The target is a YdgH/BhsA/McbA-like domain-containing protein from Thorsellia anophelis, possibly a single domain of it.

Target sequence: MNFFKIGLVMALTFMFSSVWAAELVEVQNGQRIGSIVESSHNGIEEGLARIAIQADEMGGKSYRITGINDNENGSFNIFAEVYR

The starting design is an 83-residue minibinder: ENILIIILKIILQLLKSGGISPRTAQKILMEVIKKLIENADEISPEEIKIILELIEEVIKAIKEKLAAEGEGEEEEAEEHSNN

Predicted complex (target, then binder):
């Protein structure tokens, strides 16, 4: 039991860059459990990375990008739906 | 997967679904092109080919959306009216 928890902690340390994050999909493939809005100030990839983390923290198995708005100040708002 | 490929696929999807304006997509496309040029030495030839093909598809989608909006005479509203 404790070996599995120690291994899980190490795996969670890797998760921010690993394959265990919620999967980005193009179509709804599950029940919607919430939505996310993130601002991205240093390129779109910043907001996408935070959305993936938040979708996983919400318990989502997948998420879909539903929109991007230009704030006209050098940042973008990125919208996503999260599914289980 | 290369982050530029991911971004381009998202933009293409949103152009087709109406989740991004053609103007916003164009701004992001220019950012992607800059990053491609700056990082070309770090991107494999196979990935560069895919990126260029996706860029072409995004350009076509932008033109298609602009043509459709010209027929519809849709006024763009950068707008959040009030809270």

The site combines target strand residues I65 to I68, D70 and F76, helix residues E45 and L48, and loop residues L24, E26 and N42 to I44. The binder meets it with helix 1, helix 2 and the loop between them. All structures and binding changes described here are computed, not measured. Each step mutates the running best, initially the starting design.

With T24→Y/E31→L, predicted affinity falls sharply, and no reliable pose emerges. Binder T24 normally packs against target D70 and F76, whereas E31 only grazes target G43 and I44. Tyrosine may be too bulky for the threonine's place, although the two mutations cannot be separated.

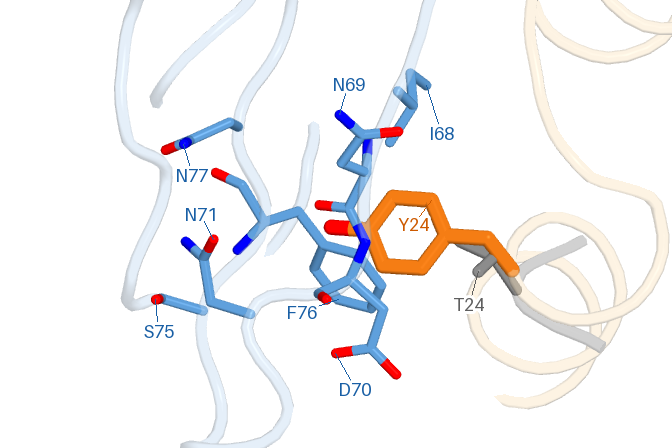
T24→Y is overlaid on the earlier pose near target D70 and F76, with the old side chain gray, the new one orange and target residues blue. The close-ups each come from a single predicted structure, whose polar contacts are dashed; the text goes by what most predictions agree on, which may be fewer bonds.

I6→E/G19→D also produces a steep fall in predicted affinity, leaving the pose uncertain. Binder G19 makes a backbone-to-backbone hydrogen bond with target I68. Glycine adopts conformations that other residues resist, so aspartate may distort this loop. The other mutation puts a charge where binder I6 brushes hydrophobic target L24.

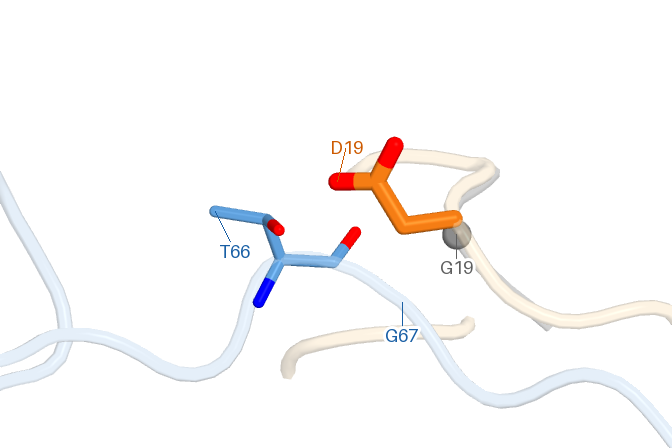
G19→D is overlaid on the earlier pose beside target T66 and G67.

For I6→S/I7→V/I10→L/E31→Q, predicted affinity falls far, again without a dependable pose. In the running best, binder I7 rests on target I44, and I10 sits among target L24, L48 and I65. Shortening or reshaping neighboring isoleucines plausibly spoils the hydrophobic fit of helix 1.

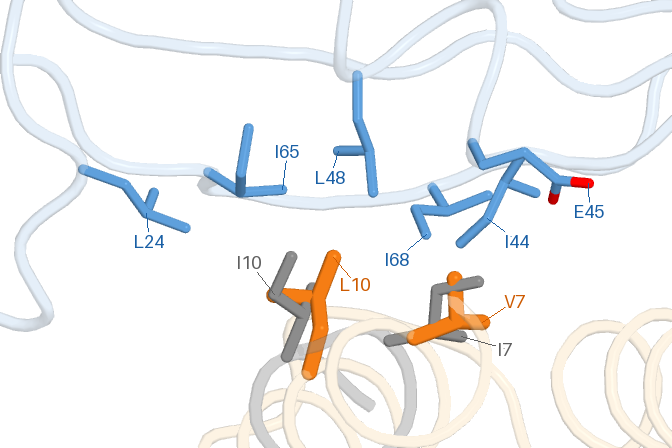
I10→L and I7→V are shown with target L24, I44, L48 and I65.

I7→A/L14→P brings a large fall in predicted affinity, and the binder cannot be placed with confidence. Alanine removes most of the side chain that meets target I44. Proline replaces a leucine lying along target I65 to I68 and may also disrupt helix 1, since it lacks a backbone NH.

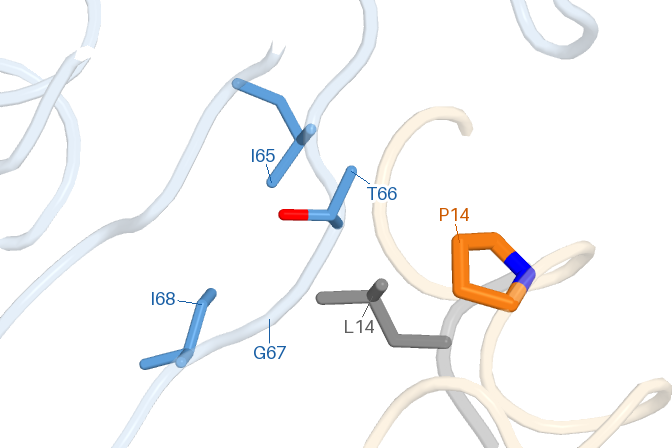
L14→P is overlaid on the earlier pose along target I65 to I68.

With K9→R/S17→T, predicted affinity rises, and the variant becomes the running best. Neither original residue has a steady target contact, nor does the new T17. Binder R9 just reaches target E26, where a positive charge could be favorable, but so faint a contact explains little.

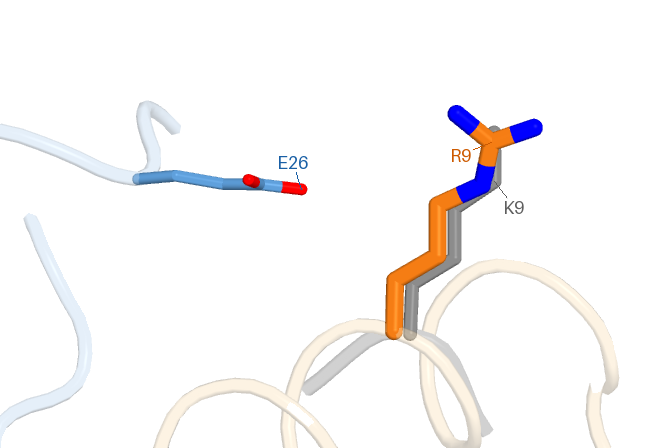
K9→R is shown near target E26.

Predicted affinity rises again for Q13→N/E42→Q, and both mutations are carried forward. Binder Q13 packs on target E26 and hydrogen-bonds to the backbone of target I65. The shorter asparagine loses that bond and only skims E26, while binder position 42 makes no steady contact in either form. The contacts do not account for the gain, but the hydrogen bond appears dispensable.

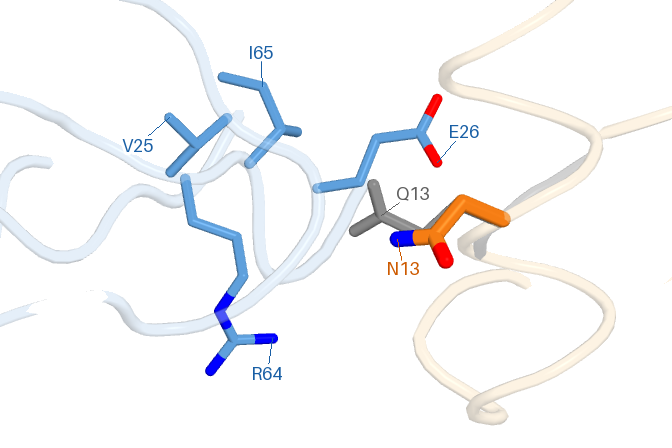
Q13→N is shown with target E26, R64 and I65.

I3→M/K16→R/E31→M/A77→D leaves predicted affinity essentially unchanged and is not retained. Binder M3 meets target E45 as isoleucine does, M31 packs on target F76, and R16 and D77 have no lasting contact. Binder I7 gains target E45 and K27 gains target F76, but I28 loses target I44, so the changes may offset one another.

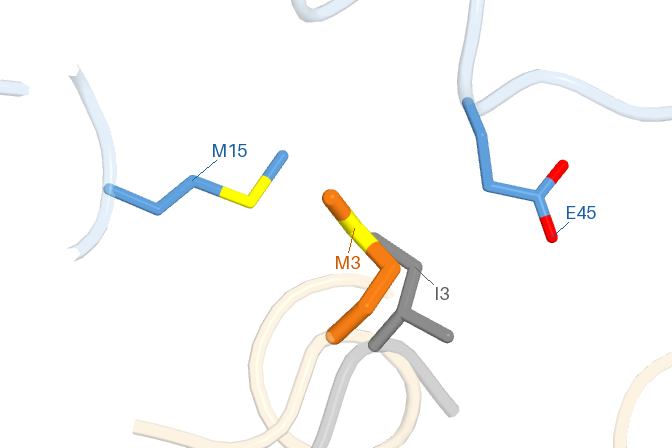
I3→M is shown with target M15 and E45.

After R9→N/I10→V, predicted affinity falls. Valine at binder position 10 keeps target I65 but no longer reaches target L24 or L48, and N9 gives up the light touch on target E26. The lost hydrophobic packing is the likelier cause, though neither mutation is tested alone.

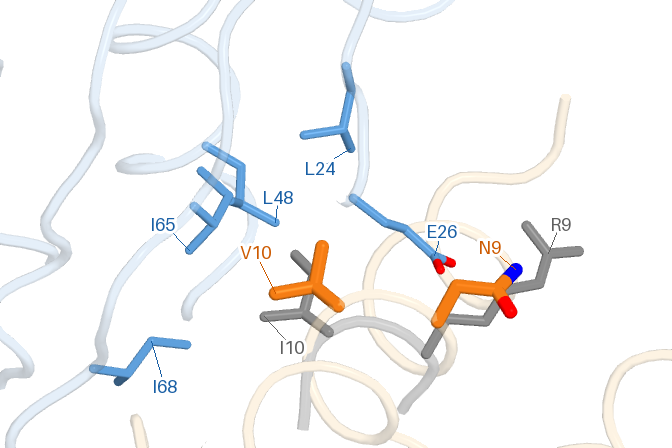
I10→V and R9→N are shown with target L24, E26, L48 and I65.

S21→K/I28→L/E31→Q/G72→P yields a rise in predicted affinity and a new running best. Binder L28 preserves the isoleucine's packing on target I44, I68 and F76. Binder Q31 lightly touches target G43 and F76, while K21 and P72 form no steady contacts. Elsewhere, binder I7 adds target E45 and K27 adds target F76. Both additions also appear in the preceding neutral variant, so keeping target I44 covered from position 28 may matter too.

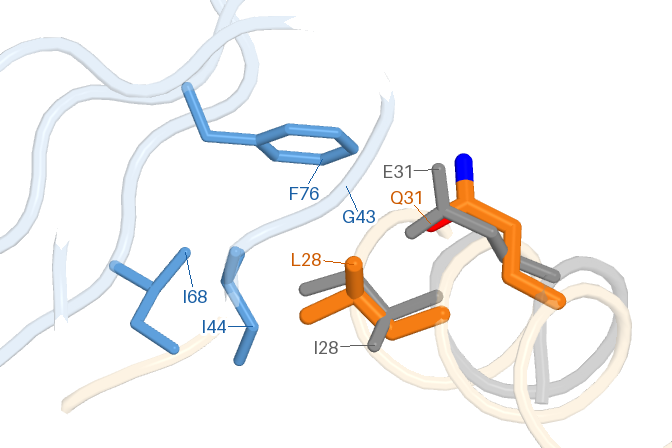
I28→L and E31→Q are shown with target G43, I44, I68 and F76.

With I6→F/K27→L, predicted affinity falls steeply and no clear pose remains. Binder K27 packs on target D70 and F76 and forms a salt bridge with D70. Leucine is hydrophobic like the lysine's stem but cannot supply its charge. The bulkier F6 near target L24 may contribute as well.

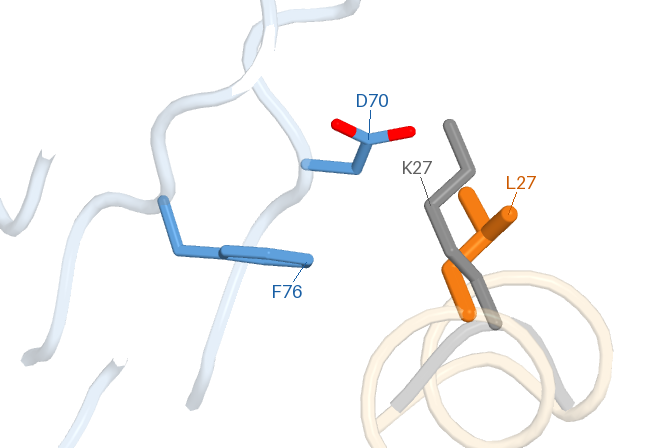
K27→L is shown beside target D70 and F76.

I7→T/R9→Y leads to a fall in predicted affinity. Binder Y9 packs on and hydrogen-bonds to target E26, and Q31 gains a hydrogen bond to the backbone of target G43. However, the smaller, polar T7 retains target I44 without E45, and binder K27 loses its packing on target D70. The new polar contacts apparently do not repay these losses.

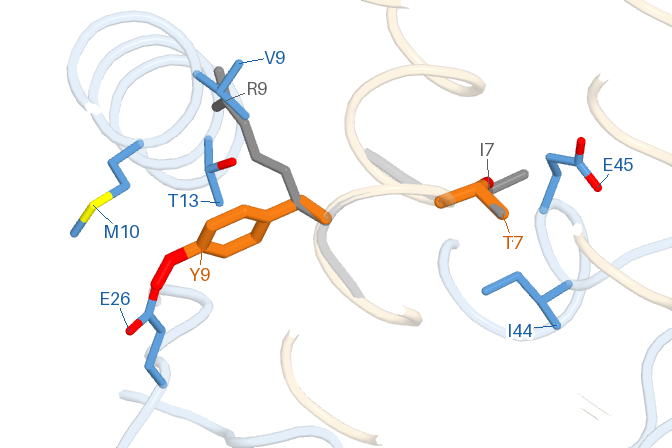
I7→T and R9→Y are shown near target E26, I44 and E45, with the old binder overlaid on the new pose.

For I10→W/G19→V/I20→L/T24→Y, the fall in predicted affinity is large, with no trustworthy pose. Large aromatics replace binder I10 and T24, both already packed against the target. The loop also changes at G19 and at I20, which lies on target I68. Crowding is plausible, but no single mutation can be blamed.

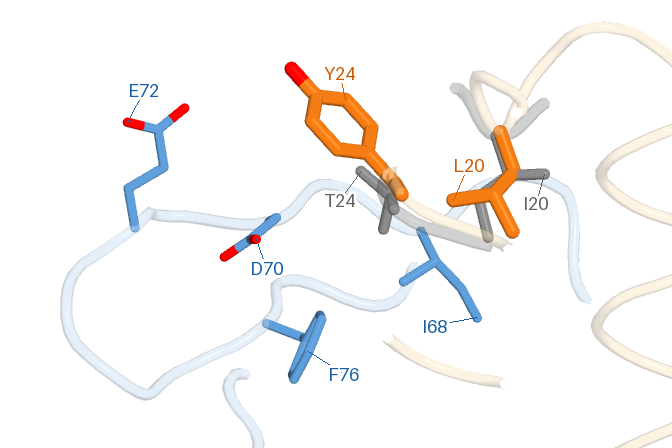
T24→Y and I20→L are overlaid on the earlier pose near target I68, D70 and F76.

With G19→Y/I20→M, predicted affinity falls sharply and the pose is again unresolved. Here only the loop changes, which points to its pairing with target I68 as sensitive. Every replacement of binder G19 so far accompanies a large loss, consistent with a need for glycine, although each comes with other mutations.

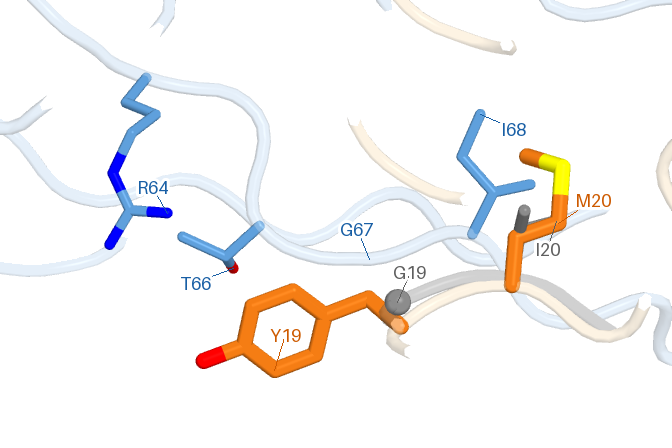
G19→Y and I20→M are overlaid on the earlier pose along target R64 and T66 to I68.

I7→L/I20→W/K27→E/K35→R causes a deep fall in predicted affinity, with no convincing placement. Binder E27 would put a negative charge beside target D70, replacing a salt bridge with likely repulsion. Binder W20 adds bulk at target I68, and L7 reshapes the contact with target I44. Binder R35 keeps the charge that pairs with target E45, but its own effect is unknown.

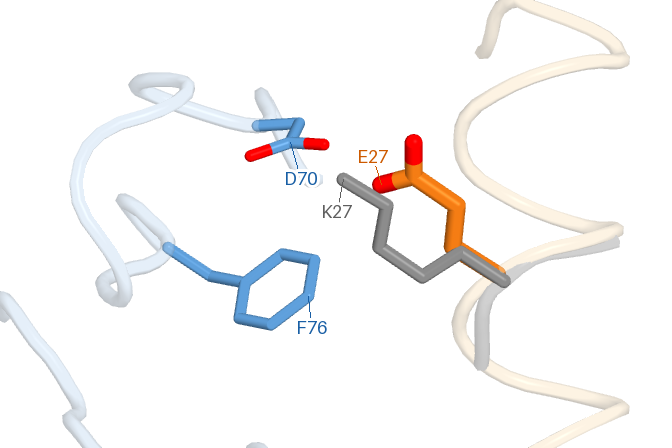
K27→E is overlaid on the earlier pose beside target D70 and F76.

Predicted affinity rises with L29→N/A40→K, and this variant takes over as the running best. Neither binder position contacts the target steadily, before or after. An indirect effect on the binder's fold or charge is possible, but the interface offers no explanation.

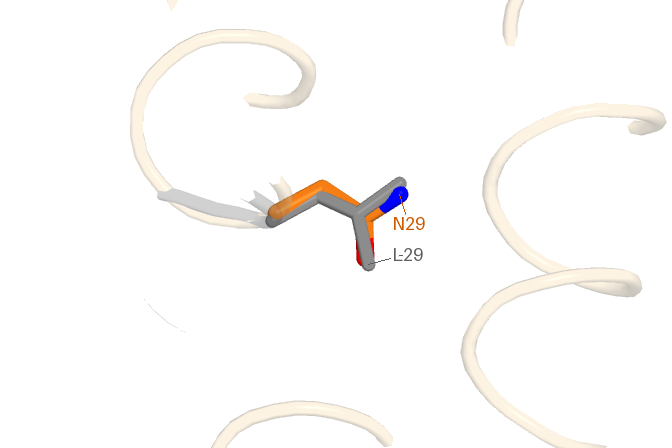
L29→N is shown with no target residue close enough to be drawn.

With L14→Q/I20→T, predicted affinity falls sharply. Binder Q14 hydrogen-bonds to the backbone of target I65 and G67 and still packs on I65 and I68, but loses the leucine's packing on target T66 and G67. Binder T20 trades packing on target I68 for a hydrogen bond to its backbone. Binder I3 gains target E45, while I7 loses it and K27 loses target F76. Hydrogen bonds seem a poor substitute for hydrophobic cover here, perhaps because polar groups must shed water to form them.

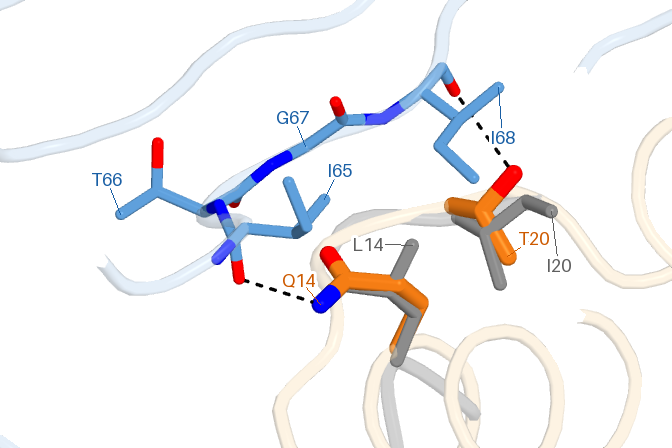
L14→Q and I20→T are shown along target I65 to I68.

The best design overall carries K9→R/Q13→N/S17→T/S21→K/I28→L/L29→N/E31→Q/A40→K/E42→Q/G72→P. Its predicted affinity is far above that of the start, and its interface is modelled with confidence.

Final sequence: ENILIIILRIILNLLKTGGIKPRTAQKLNMQVIKKLIENKDQISPEEIKIILELIEEVIKAIKEKLAAEGEPEEEEAEEHSNN

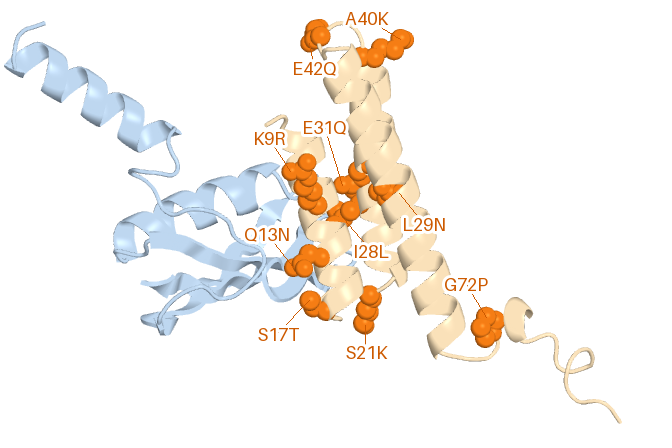
The final complex shows the target in pale blue, the binder in pale orange and side chains that differ from the start as orange spheres.

The predictions favor a closely fitted aliphatic core: binder I7 on target I44 and E45, I10 among target L24, L48 and I65, L14 along target I65 to I68, and I20 on target I68. Leucine or isoleucine at binder position 28 covers target I44, I68 and F76. Around this core, they favor glycine at binder position 19 for backbone pairing with target I68, a compact threonine at 24 against target D70 and F76, and lysines at 27 and 35 opposite target D70 and E45. Because mutations come in groups, these individual preferences remain inferences.

Predicted gains come with conservative changes at the interface and with mutations outside it. The changes to avoid are smaller, polar or aromatic replacements in the aliphatic core, proline in helix 1, alterations of binder G19 and I20, tyrosine at binder position 24, and loss of the positive charge facing target D70.